# Fitting an antibody Fv to a DUF4926 domain

A tyrosine sits at the meeting point of the two antibody chains, with aromatic rings from both heavy and light resting against it. It lies on a strand of the target, a DUF4926 domain-containing protein from Oxalobacteraceae.

Target sequence: MKFEQYDVVRLKGLHMQVRDHADEFNLRLPVAGDVATIVEVYSKPPGYVLECSDRTGITQWLIAFGPDDVELELVE

Starting Fv: VH: QVQLQQSGAELVKPGASVKLSCKASGYTFTSYLINWVRQRPEQGLEWIGWINPGSGGTQYNEKFKGKATLTTDTSSSTAYMQLSRLTSEDSAVYFCAREQRFGLFIYWGQGTLVTVSA VL: DIVMTQSPATLSVTPGDRVSLSCRASQSISMSLHWYQQKSHESPRLLIKYATYLASGIPSRFSGSGSGSDFTLSINSVEPEDVGVYYCQNYRDGLVTFGAGTKLELK

Computed backbone of the complex, before any changes:
Amino acid sequence: MKFEQYDVVRLKGLHMQVRDHADEFNLRLPVAGDVATIVEVYSKPPGYVLECSDRTGITQWLIAFGPDDVELELVE
Amino acid sequence: QVQLQQSGAELVKPGASVKLSCKASGYTFTSYLINWVRQRPEQGLEWIGWINPGSGGTQYNEKFKGKATLTTDTSSSTAYMQLSRLTSEDSAVYFCAREQRFGLFIYWGQGTLVTVSA
Amino acid sequence: DIVMTQSPATLSVTPGDRVSLSCRASQSISMSLHWYQQKSHESPRLLIKYATYLASGIPSRFSGSGSGSDFTLSINSVEPEDVGVYYCQNYRDGLVTFGAGTKLELK
Repeated sequence: MKFEQYDVVRLKGLHMQVRDHADEFNLRLPVAGDVATIVEVYSKPPGYVLECSDRTGITQWLIAFGPDDVELELVE
Repeated sequence: QVQLQQSGAELVKPGASVKLSCKASGYTFTSYLINWVRQRPEQGLEWIGWINPGSGGTQYNEKFKGKATLTTDTSSSTAYMQLSRLTSEDSAVYFCAREQRFGLFIYWGQGTLVTVSA
Repeated sequence: DIVMTQSPATLSVTPGDRVSLSCRASQSISMSLHWYQQKSHESPRLLIKYATYLASGIPSRFSGSGSGSDFTLSINSVEPEDVGVYYCQNYRDGLVTFGAGTKLELK
């Protein structure tokens, strides 16, 4: 596990078919460059649930990613 | 639009087998697990298992090992569940559901009624 | 293995009531809990994902709370269309478990 629950991360790359997740989005699709918080961490199989909110706290999307779906970096 | 279309109701005799189908459309079939769920009359939801259409891998609830067998046909985007050695306890509605990731079920089939009667 | 316990089994309400439905896990499951609504003769419908997050298209009168082992689904003003059975569902390590359900009915 590279990241922990409640880490803030940036989406460096997005390698998934976002259309297949269209009904998972609250307001919009994820894009590279988005900053998100890790809501949950899974290990078997590995993965992360990420939440992206706007500056007023309104959730834009909340999606689970497998390890190959997204490239993440820690934001400090 | 994601849809899961399940096969029609089955009336079968004890001891027989039945094969239920769940045809997927509107998404990349091999990218998501298909789960199966049983609901007996006036009872709750029971998870049966899932199949990975991309790899053929499966996971079963221990209660259903030996009862249920999950397969897929990727050329027709269809998941199957075979139920064997049927008894009256197997009479139920059976749902298929697409798993997003990690056990989240947004898209469900309409259910297939199986009635096992002498 | 994880046991999910829902209470009460049946809840009789009047439209406009505020209600709370309980789901308890036998072990900590962090936030890996989802809530579904099933109306008569229908497939289940996702209401709440990851304990507290409202699913797309679900009315704001529904909310979820809790983490770890104690979870609550709340309806702040019940409407007649909310009649149905509510299930909590856990995920861990590829395994899925449903609670037994809480039936919501009108008085």

That residue is the target's Tyr42. Around it, heavy CDR-H3 covers the target's Pro45, Gly47 and Ala64, while the light chain lies across Val39, Glu40 and Leu62. Numbering runs sequentially along each chain, and antibody residues are always labelled heavy or light.

Every structure and binding effect here comes from computation, not measurement. Each mutant is built on the best design so far, the incumbent, and compared with it.

## 1. Heavy Arg101 and light Leu54

The takeaway for heavy arginine 101 to tyrosine with light leucine 54 to proline is that predicted binding deteriorates sharply. The mutant cannot be placed reliably on the target. Heavy Arg101, in CDR-H3, lies along target Ala64 to Gly66 and forms a salt bridge with Asp69, which tyrosine cannot do. Light Leu54 only grazes target Asn26, but proline could distort CDR-L2, so either mutation may be responsible.

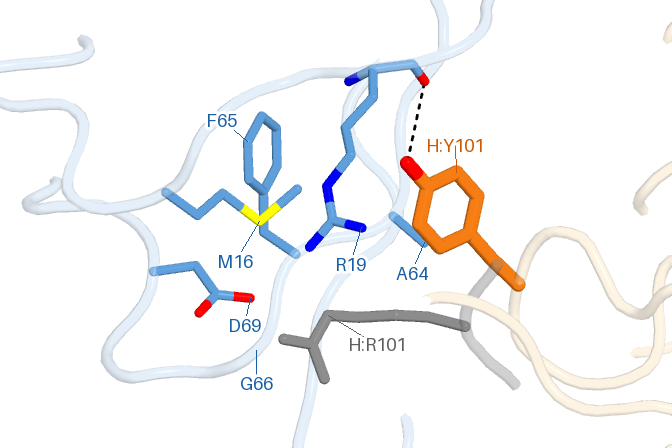
Heavy arginine 101 to tyrosine near target Ala64, Phe65 and Asp69, with the old side chain gray, the new one orange and target residues blue. Throughout, dashed lines are the polar contacts of just the one model drawn; the text follows the consensus of the predictions, so the two can differ.

## 2. Light Ile29 and Gly94

Per the model, light isoleucine 29 to valine with light glycine 94 to glutamate probably boosts affinity. Position 29, in CDR-L1, skims target Glu40 with either side chain. In CDR-L3, glycine hardly reaches target Lys44, whereas glutamate rests against Pro45. That added surface is a plausible, though not isolated, source of the gain. Both mutations enter the incumbent.

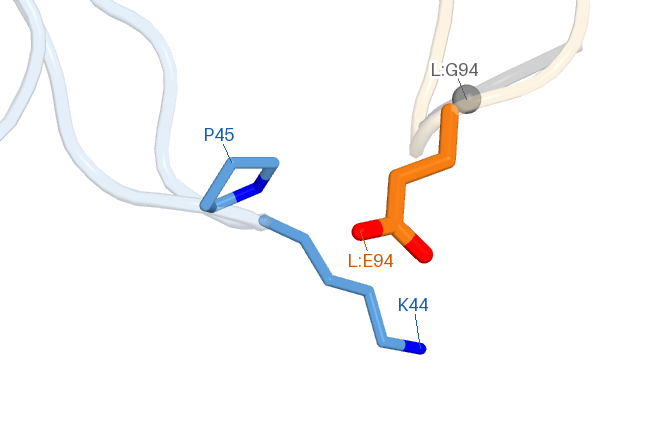
Light glycine 94 to glutamate beside target Lys44 and Pro45.

## 3. Heavy Gly57 and light Met31

Next to the incumbent, the mutant with heavy glycine 57 to aspartate and light methionine 31 to arginine is predicted to bind about equally well. The heavy position, in CDR-H2, makes no lasting contact either way. Light Arg31 keeps the backbone hydrogen bond to target Glu40 and lays its long side chain against Tyr6 and Val39. Light Ser32 loses a hydrogen bond to Glu40, perhaps offsetting this. Neither mutation is kept.

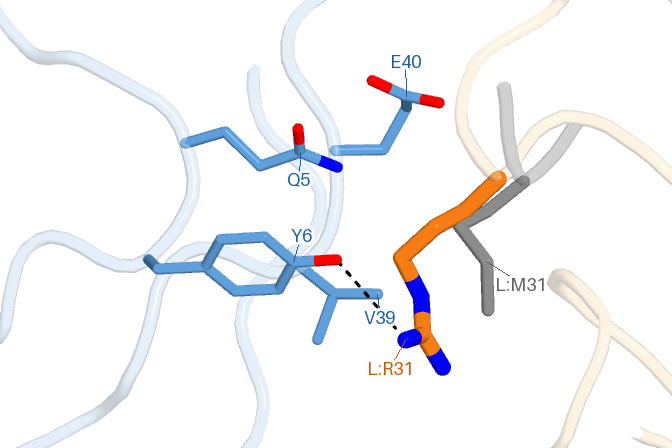
Light methionine 31 to arginine near target Tyr6, Val39 and Glu40.

## 4. Heavy Gln100 and light Ser30

Heavy glutamine 100 to glutamate with light serine 30 to glycine is flagged for a predicted loss of affinity. Heavy Gln100 brushes target Asp20 and His21, and the glutamate sits just as loosely by His21 and Ala64. An extra negative charge may be unwelcome near this acidic stretch. Glycine also gives up light Ser30's hydrogen bonds to target Gln5 and Glu40, so the cause is ambiguous.

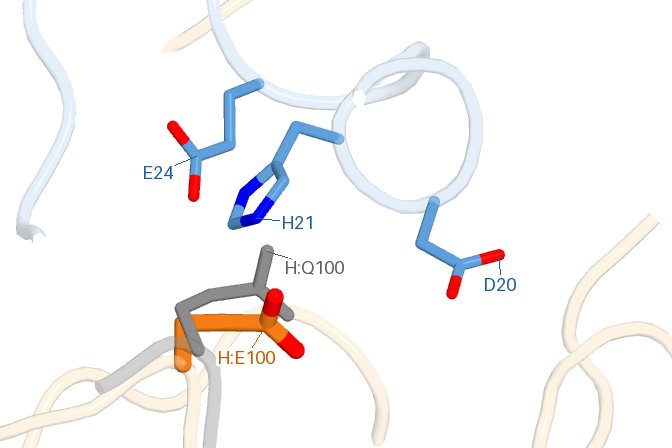
Heavy glutamine 100 to glutamate near target Asp20, His21 and Glu24.

## 5. Heavy Phe102 and Ile106

Heavy phenylalanine 102 to leucine with heavy isoleucine 106 to valine, versus the incumbent, is computed to bind far more weakly. Leucine still reaches target Tyr42, Pro45 and Ala64, but loses the ring's contacts with Pro46, Gly47 and Gly66. Valine withdraws from target Phe25 and scarcely meets Glu24. Hydrogen bonds from light CDR-L1 to target Gln5 and Glu40 also disappear, suggesting that a poorer CDR-H3 fit unsettles the whole Fv.

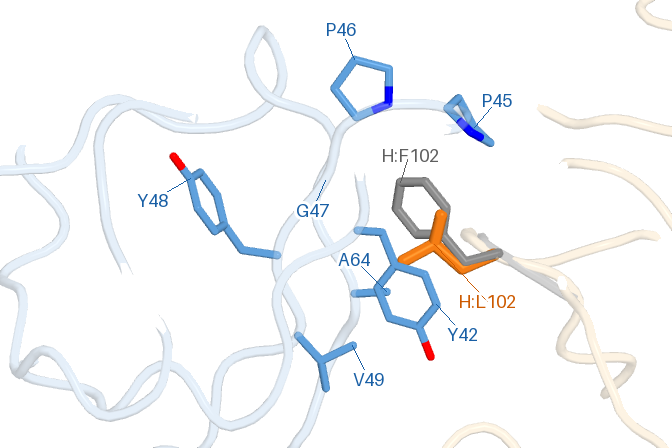
Heavy phenylalanine 102 to leucine among target Tyr42, Pro45, Gly47 and Ala64.

## 6. Light Ser30 and Asp93

For light serine 30 to lysine with light aspartate 93 to serine, the upshot is that predicted binding deteriorates. Lysine gains a salt bridge with target Glu40 but forfeits the hydrogen bond to Gln5. Light Ser93 still touches target Lys44, now without a complementary charge. The new ion pair apparently does not repay these losses, and the incumbent stands.

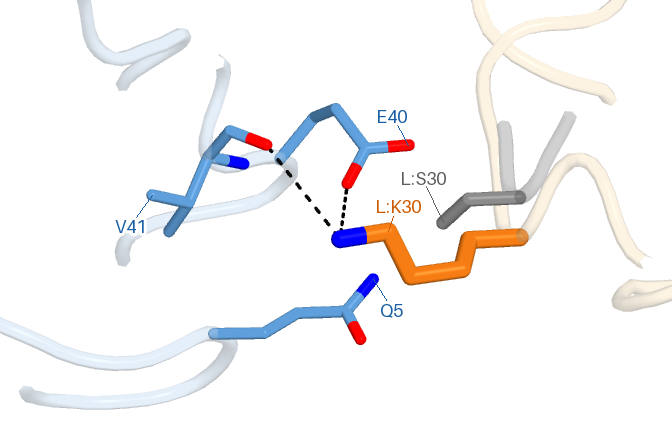
Light serine 30 to lysine beside target Gln5 and Glu40.

## 7. Heavy Arg101 and light Tyr91

In the model, heavy arginine 101 to glutamine with light tyrosine 91 to serine lowers affinity greatly. Glutamine stays against target Ala64 but loses the Asp69 salt bridge, while serine all but leaves Tyr42. CDR-L3 seems to shift: light Arg92 picks up target Glu40 and the Val41 backbone, as light Asp93 and Glu94 release Lys44 and Pro45. The lost charge and the lost ring could both contribute.

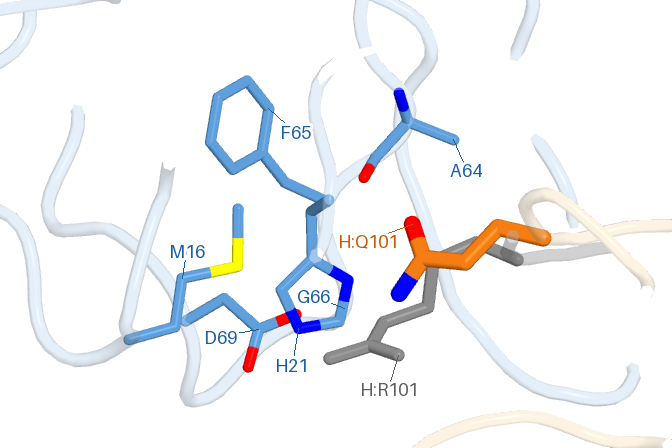
Heavy arginine 101 to glutamine near target Ala64, Phe65 and Asp69.

## 8. Heavy Tyr32 and light Glu94

Compared with the incumbent, the mutant with heavy tyrosine 32 to histidine and light glutamate 94 to tyrosine is predicted to bind better. In CDR-H1, histidine trades the tyrosine's packing against target Asp20 and His21 for a hydrogen bond to the Asp20 backbone. Light Tyr94 covers target Lys44 as well as Pro45 and makes a main-chain hydrogen bond with Lys44. Light Tyr53 also gains target Phe25. Either end of the interface could supply the improvement, and both mutations are carried forward.

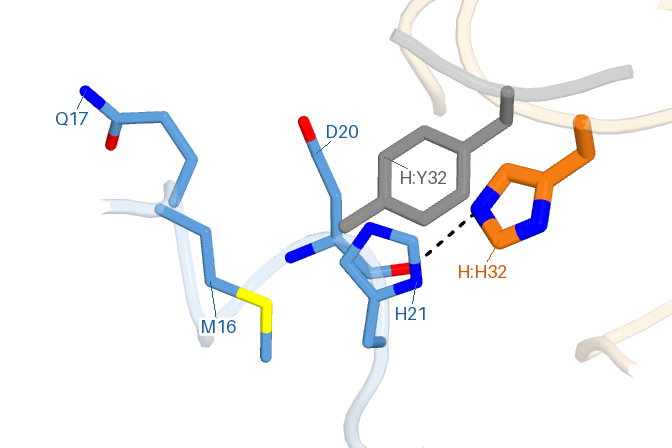
Heavy tyrosine 32 to histidine beside target Asp20 and His21.

## 9. Heavy Phe102 and light Tyr50

Heavy phenylalanine 102 to serine with light tyrosine 50 to arginine draws a flag for a large predicted loss of affinity. No dependable binding mode emerges. Serine cannot fill the ring's place among target Tyr42, Pro45, Gly47 and Ala64, and arginine puts a charge where light Tyr50 covers target Val49 and Leu62. Both plausibly spoil hydrophobic packing.

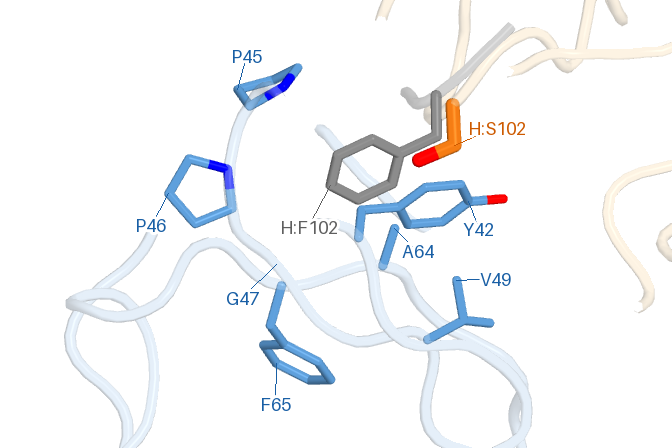
Heavy phenylalanine 102 to serine, laid onto the earlier design's pose, among target Tyr42, Pro45, Gly47 and Ala64.

## 10. Light Met31 and Tyr94

Light methionine 31 to arginine with light tyrosine 94 to glutamate is computed to be roughly equivalent to the incumbent. Arginine again adds target Tyr6, and light Ser32 again drops a hydrogen bond to Glu40. Glutamate keeps target Pro45 but lets go of Lys44. The effects may cancel, or both may be small, which cautions against crediting mutant 8 to light Tyr94 alone. The incumbent stays.

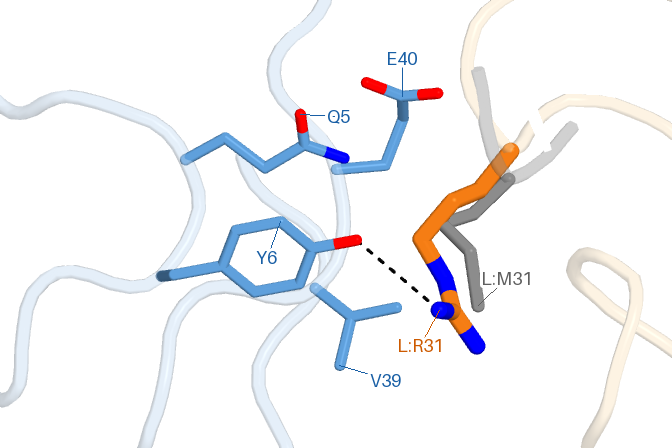
Light methionine 31 to arginine alongside target Gln5, Tyr6, Val39 and Glu40.

## 11. Heavy Arg98 and light Tyr94

The verdict on heavy arginine 98 to serine with light tyrosine 94 to leucine is that predicted binding deteriorates. Heavy Arg98 only grazes target Asp20, but serine removes both that contact and a positive charge near an acidic patch. Leucine retains target Lys44 and Pro45 without the main-chain hydrogen bond. Heavy Ser31 and Gln100 settle against target Asp20 and His21 respectively, apparently without compensating.

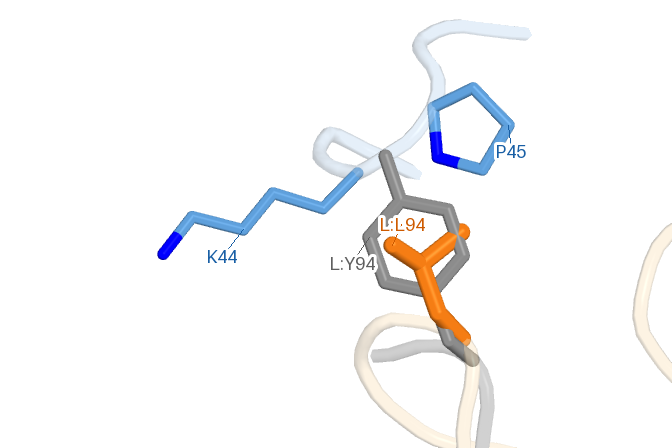
Light tyrosine 94 to leucine against target Lys44 and Pro45.

## 12. Light Tyr53 and Asp93

By the model's reckoning, light tyrosine 53 to lysine with light aspartate 93 to tyrosine lowers affinity drastically. The complex no longer has a trustworthy arrangement. Light Tyr53, in CDR-L2, spans target Phe25, Val39, Glu51 and Leu62, a largely nonpolar surface that lysine would probably cover poorly. The other mutation swaps the acid beside target Lys44 for a bulky ring and may share the blame.

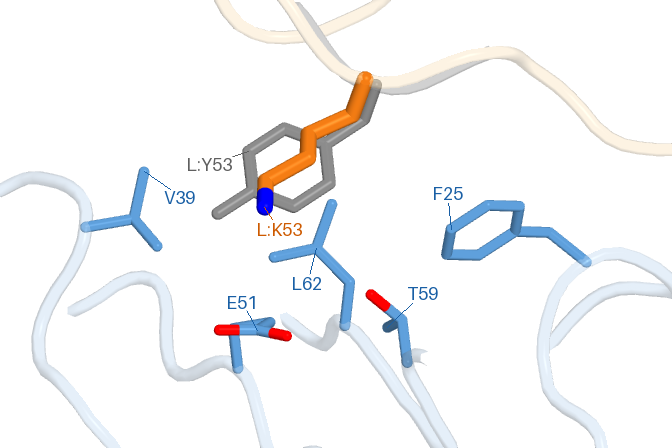
Light tyrosine 53 to lysine, laid onto the earlier design's pose, near target Phe25, Val39, Glu51 and Leu62.

## 13. Light Leu54 and Ser56

Beside the incumbent, the mutant with light leucine 54 to phenylalanine and light serine 56 to isoleucine is expected to bind about as well. Phenylalanine loses the leucine's glancing contact with target Phe25. Isoleucine extends the serine's footprint from target Glu24 and Phe25 to Asn26 and Leu27. Phe25 exchanges light Tyr53 for heavy Ile106, while heavy Gln100 and Arg101 lose hydrogen bonds to the target backbone at His21 and Ala64. Contact seems merely redistributed, and neither mutation is kept.

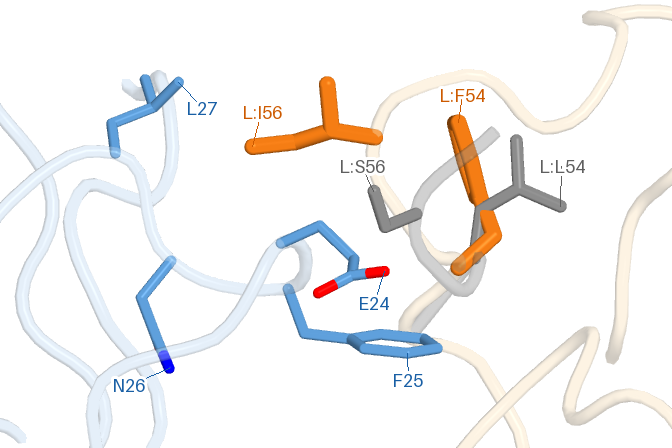
Light serine 56 to isoleucine and leucine 54 to phenylalanine along target Glu24 to Leu27.

## 14. Heavy Leu33 and light Met31

Heavy leucine 33 to alanine with light methionine 31 to arginine is flagged for a predicted gain in affinity. The heavy position, in CDR-H1, has no persistent target contact before or after. Light Arg31 adds target Tyr6, this time at no cost to light Ser32, although light Tyr53 slips off Phe25. The same arginine brought no net gain in mutants 3 and 10, so alanine may help indirectly; the contacts do not settle it. Both mutations join the incumbent.

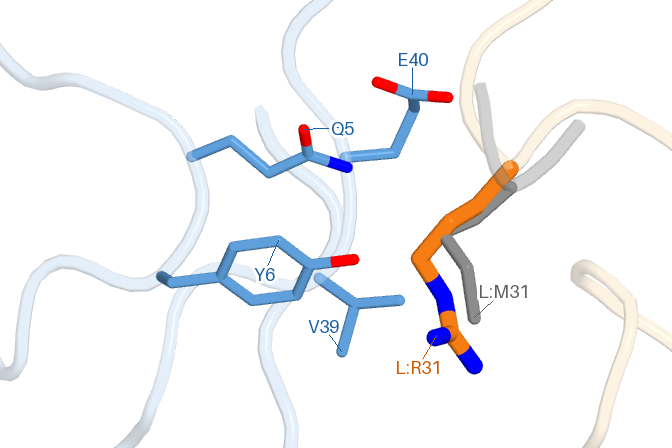
Light methionine 31 to arginine next to target Tyr6, Val39 and Glu40.

## 15. Heavy Ile106 and light Ser30

Against the incumbent, heavy isoleucine 106 to glycine with light serine 30 to glycine comes out about equivalent in predicted binding. The heavy mutation abandons target Asp23, and the light one loses the hydrogen bonds to Gln5 and Glu40. Light Tyr53 also loses its bond to target Glu51. Light Arg92 may compensate by forming a salt bridge with target Glu40 and engaging Val41 and Tyr42. Neither original side chain looks indispensable here, though the incumbent retains both.

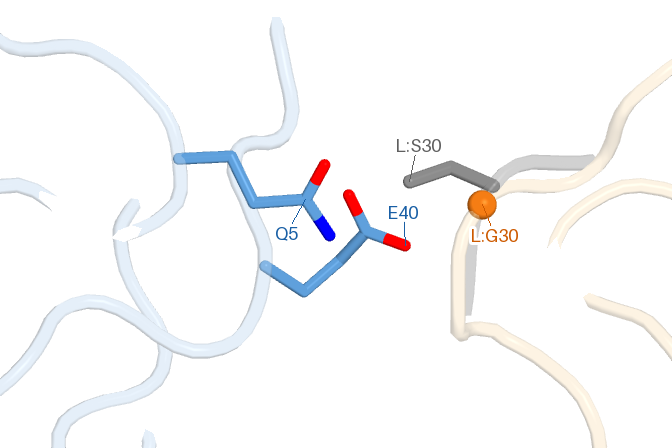
Light serine 30 to glycine beside target Gln5 and Glu40.

## 16. Heavy Phe102 and light Arg31

The takeaway for heavy phenylalanine 102 to asparagine with light arginine 31 to lysine is that predicted binding deteriorates severely. The Fv finds no convincing position on the target. Lysine might lose the arginine's contact with target Tyr6, but it preserves the charge. The likelier cause is a small polar amide replacing the ring between target Tyr42, Pro45 and Ala64.

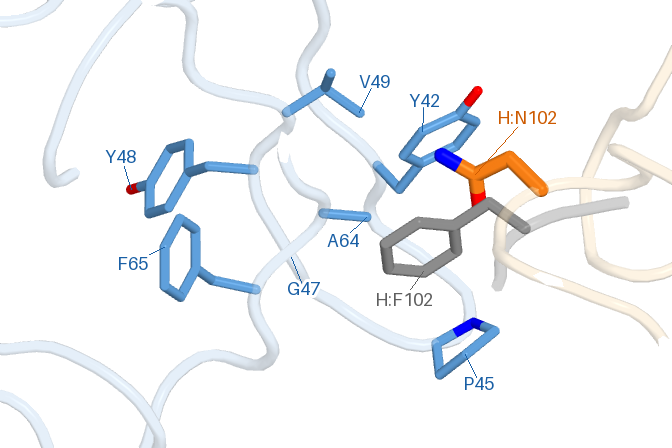
Heavy phenylalanine 102 to asparagine, laid onto the earlier design's pose, near target Tyr42, Pro45 and Ala64.

## 17. Heavy Ser31 and Phe102

Per the model, heavy serine 31 to glycine with heavy phenylalanine 102 to asparagine lowers affinity steeply. Again the docking is unresolved. Glycine removes the hydroxyl with which heavy Ser31 can hydrogen-bond to target Asp20. Still, asparagine now fares badly with different partner mutations, pointing to the missing ring as the common cause.

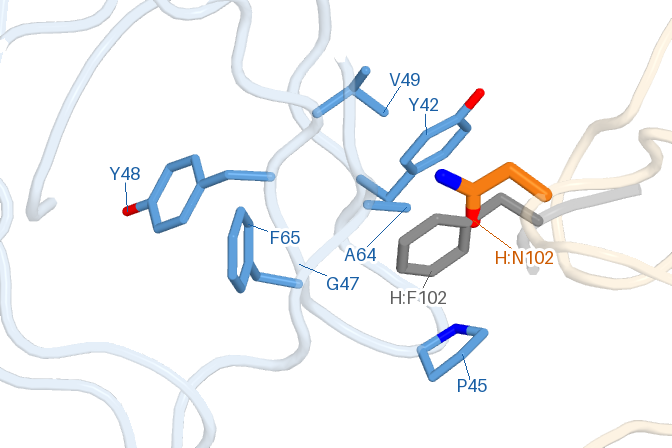
Heavy phenylalanine 102 to asparagine, laid onto the earlier design's pose, among target Tyr42, Gly47 and Ala64.

## The best design and what the target wants

Mutant 14 is the best overall, with a confidently modelled interface and far better predicted binding than the starting Fv. It carries heavy His32 and Ala33 with light Val29, Arg31 and Tyr94.

Final Fv: VH: QVQLQQSGAELVKPGASVKLSCKASGYTFTSHAINWVRQRPEQGLEWIGWINPGSGGTQYNEKFKGKATLTTDTSSSTAYMQLSRLTSEDSAVYFCAREQRFGLFIYWGQGTLVTVSA VL: DIVMTQSPATLSVTPGDRVSLSCRASQSVSRSLHWYQQKSHESPRLLIKYATYLASGIPSRFSGSGSGSDFTLSINSVEPEDVGVYYCQNYRDYLVTFGAGTKLELK

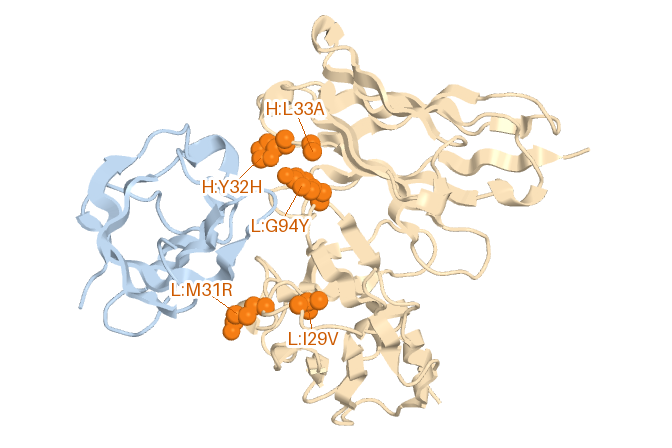
The final complex, with the target pale blue, the Fv pale orange and side chains that differ from the start as orange spheres.

Above all, the predictions favor an aromatic ring at heavy 102, set among target Tyr42, Pro45, Gly47 and Ala64. Every mutant lacking it fares far worse, even with leucine. They also favor heavy Arg101 reaching target Asp69, and light Tyr50, Tyr53 and Tyr91 covering target Val39, Tyr42, Val49 and Leu62. These mutations all come in pairs, so the evidence for each tyrosine is weaker.

Around that core, the favored design has light Tyr94 against target Lys44 and Pro45, light Asp93 beside Lys44, and a long side chain at light 31 over Val39. Backbone hydrogen bonds from light 31 and 32 hold target Glu40, and heavy His32 bonds to the Asp20 backbone. Light 30 and 56 and heavy 106 appear more forgiving.

The predictions argue against shrinking the central rings or replacing them with polar or charged groups, and against removing the charge at heavy 101. More tentatively, they disfavor adding acid or removing arginine near target Asp20. Extra contacts at the rim bring no predicted gain in the mutants that also lose established ones.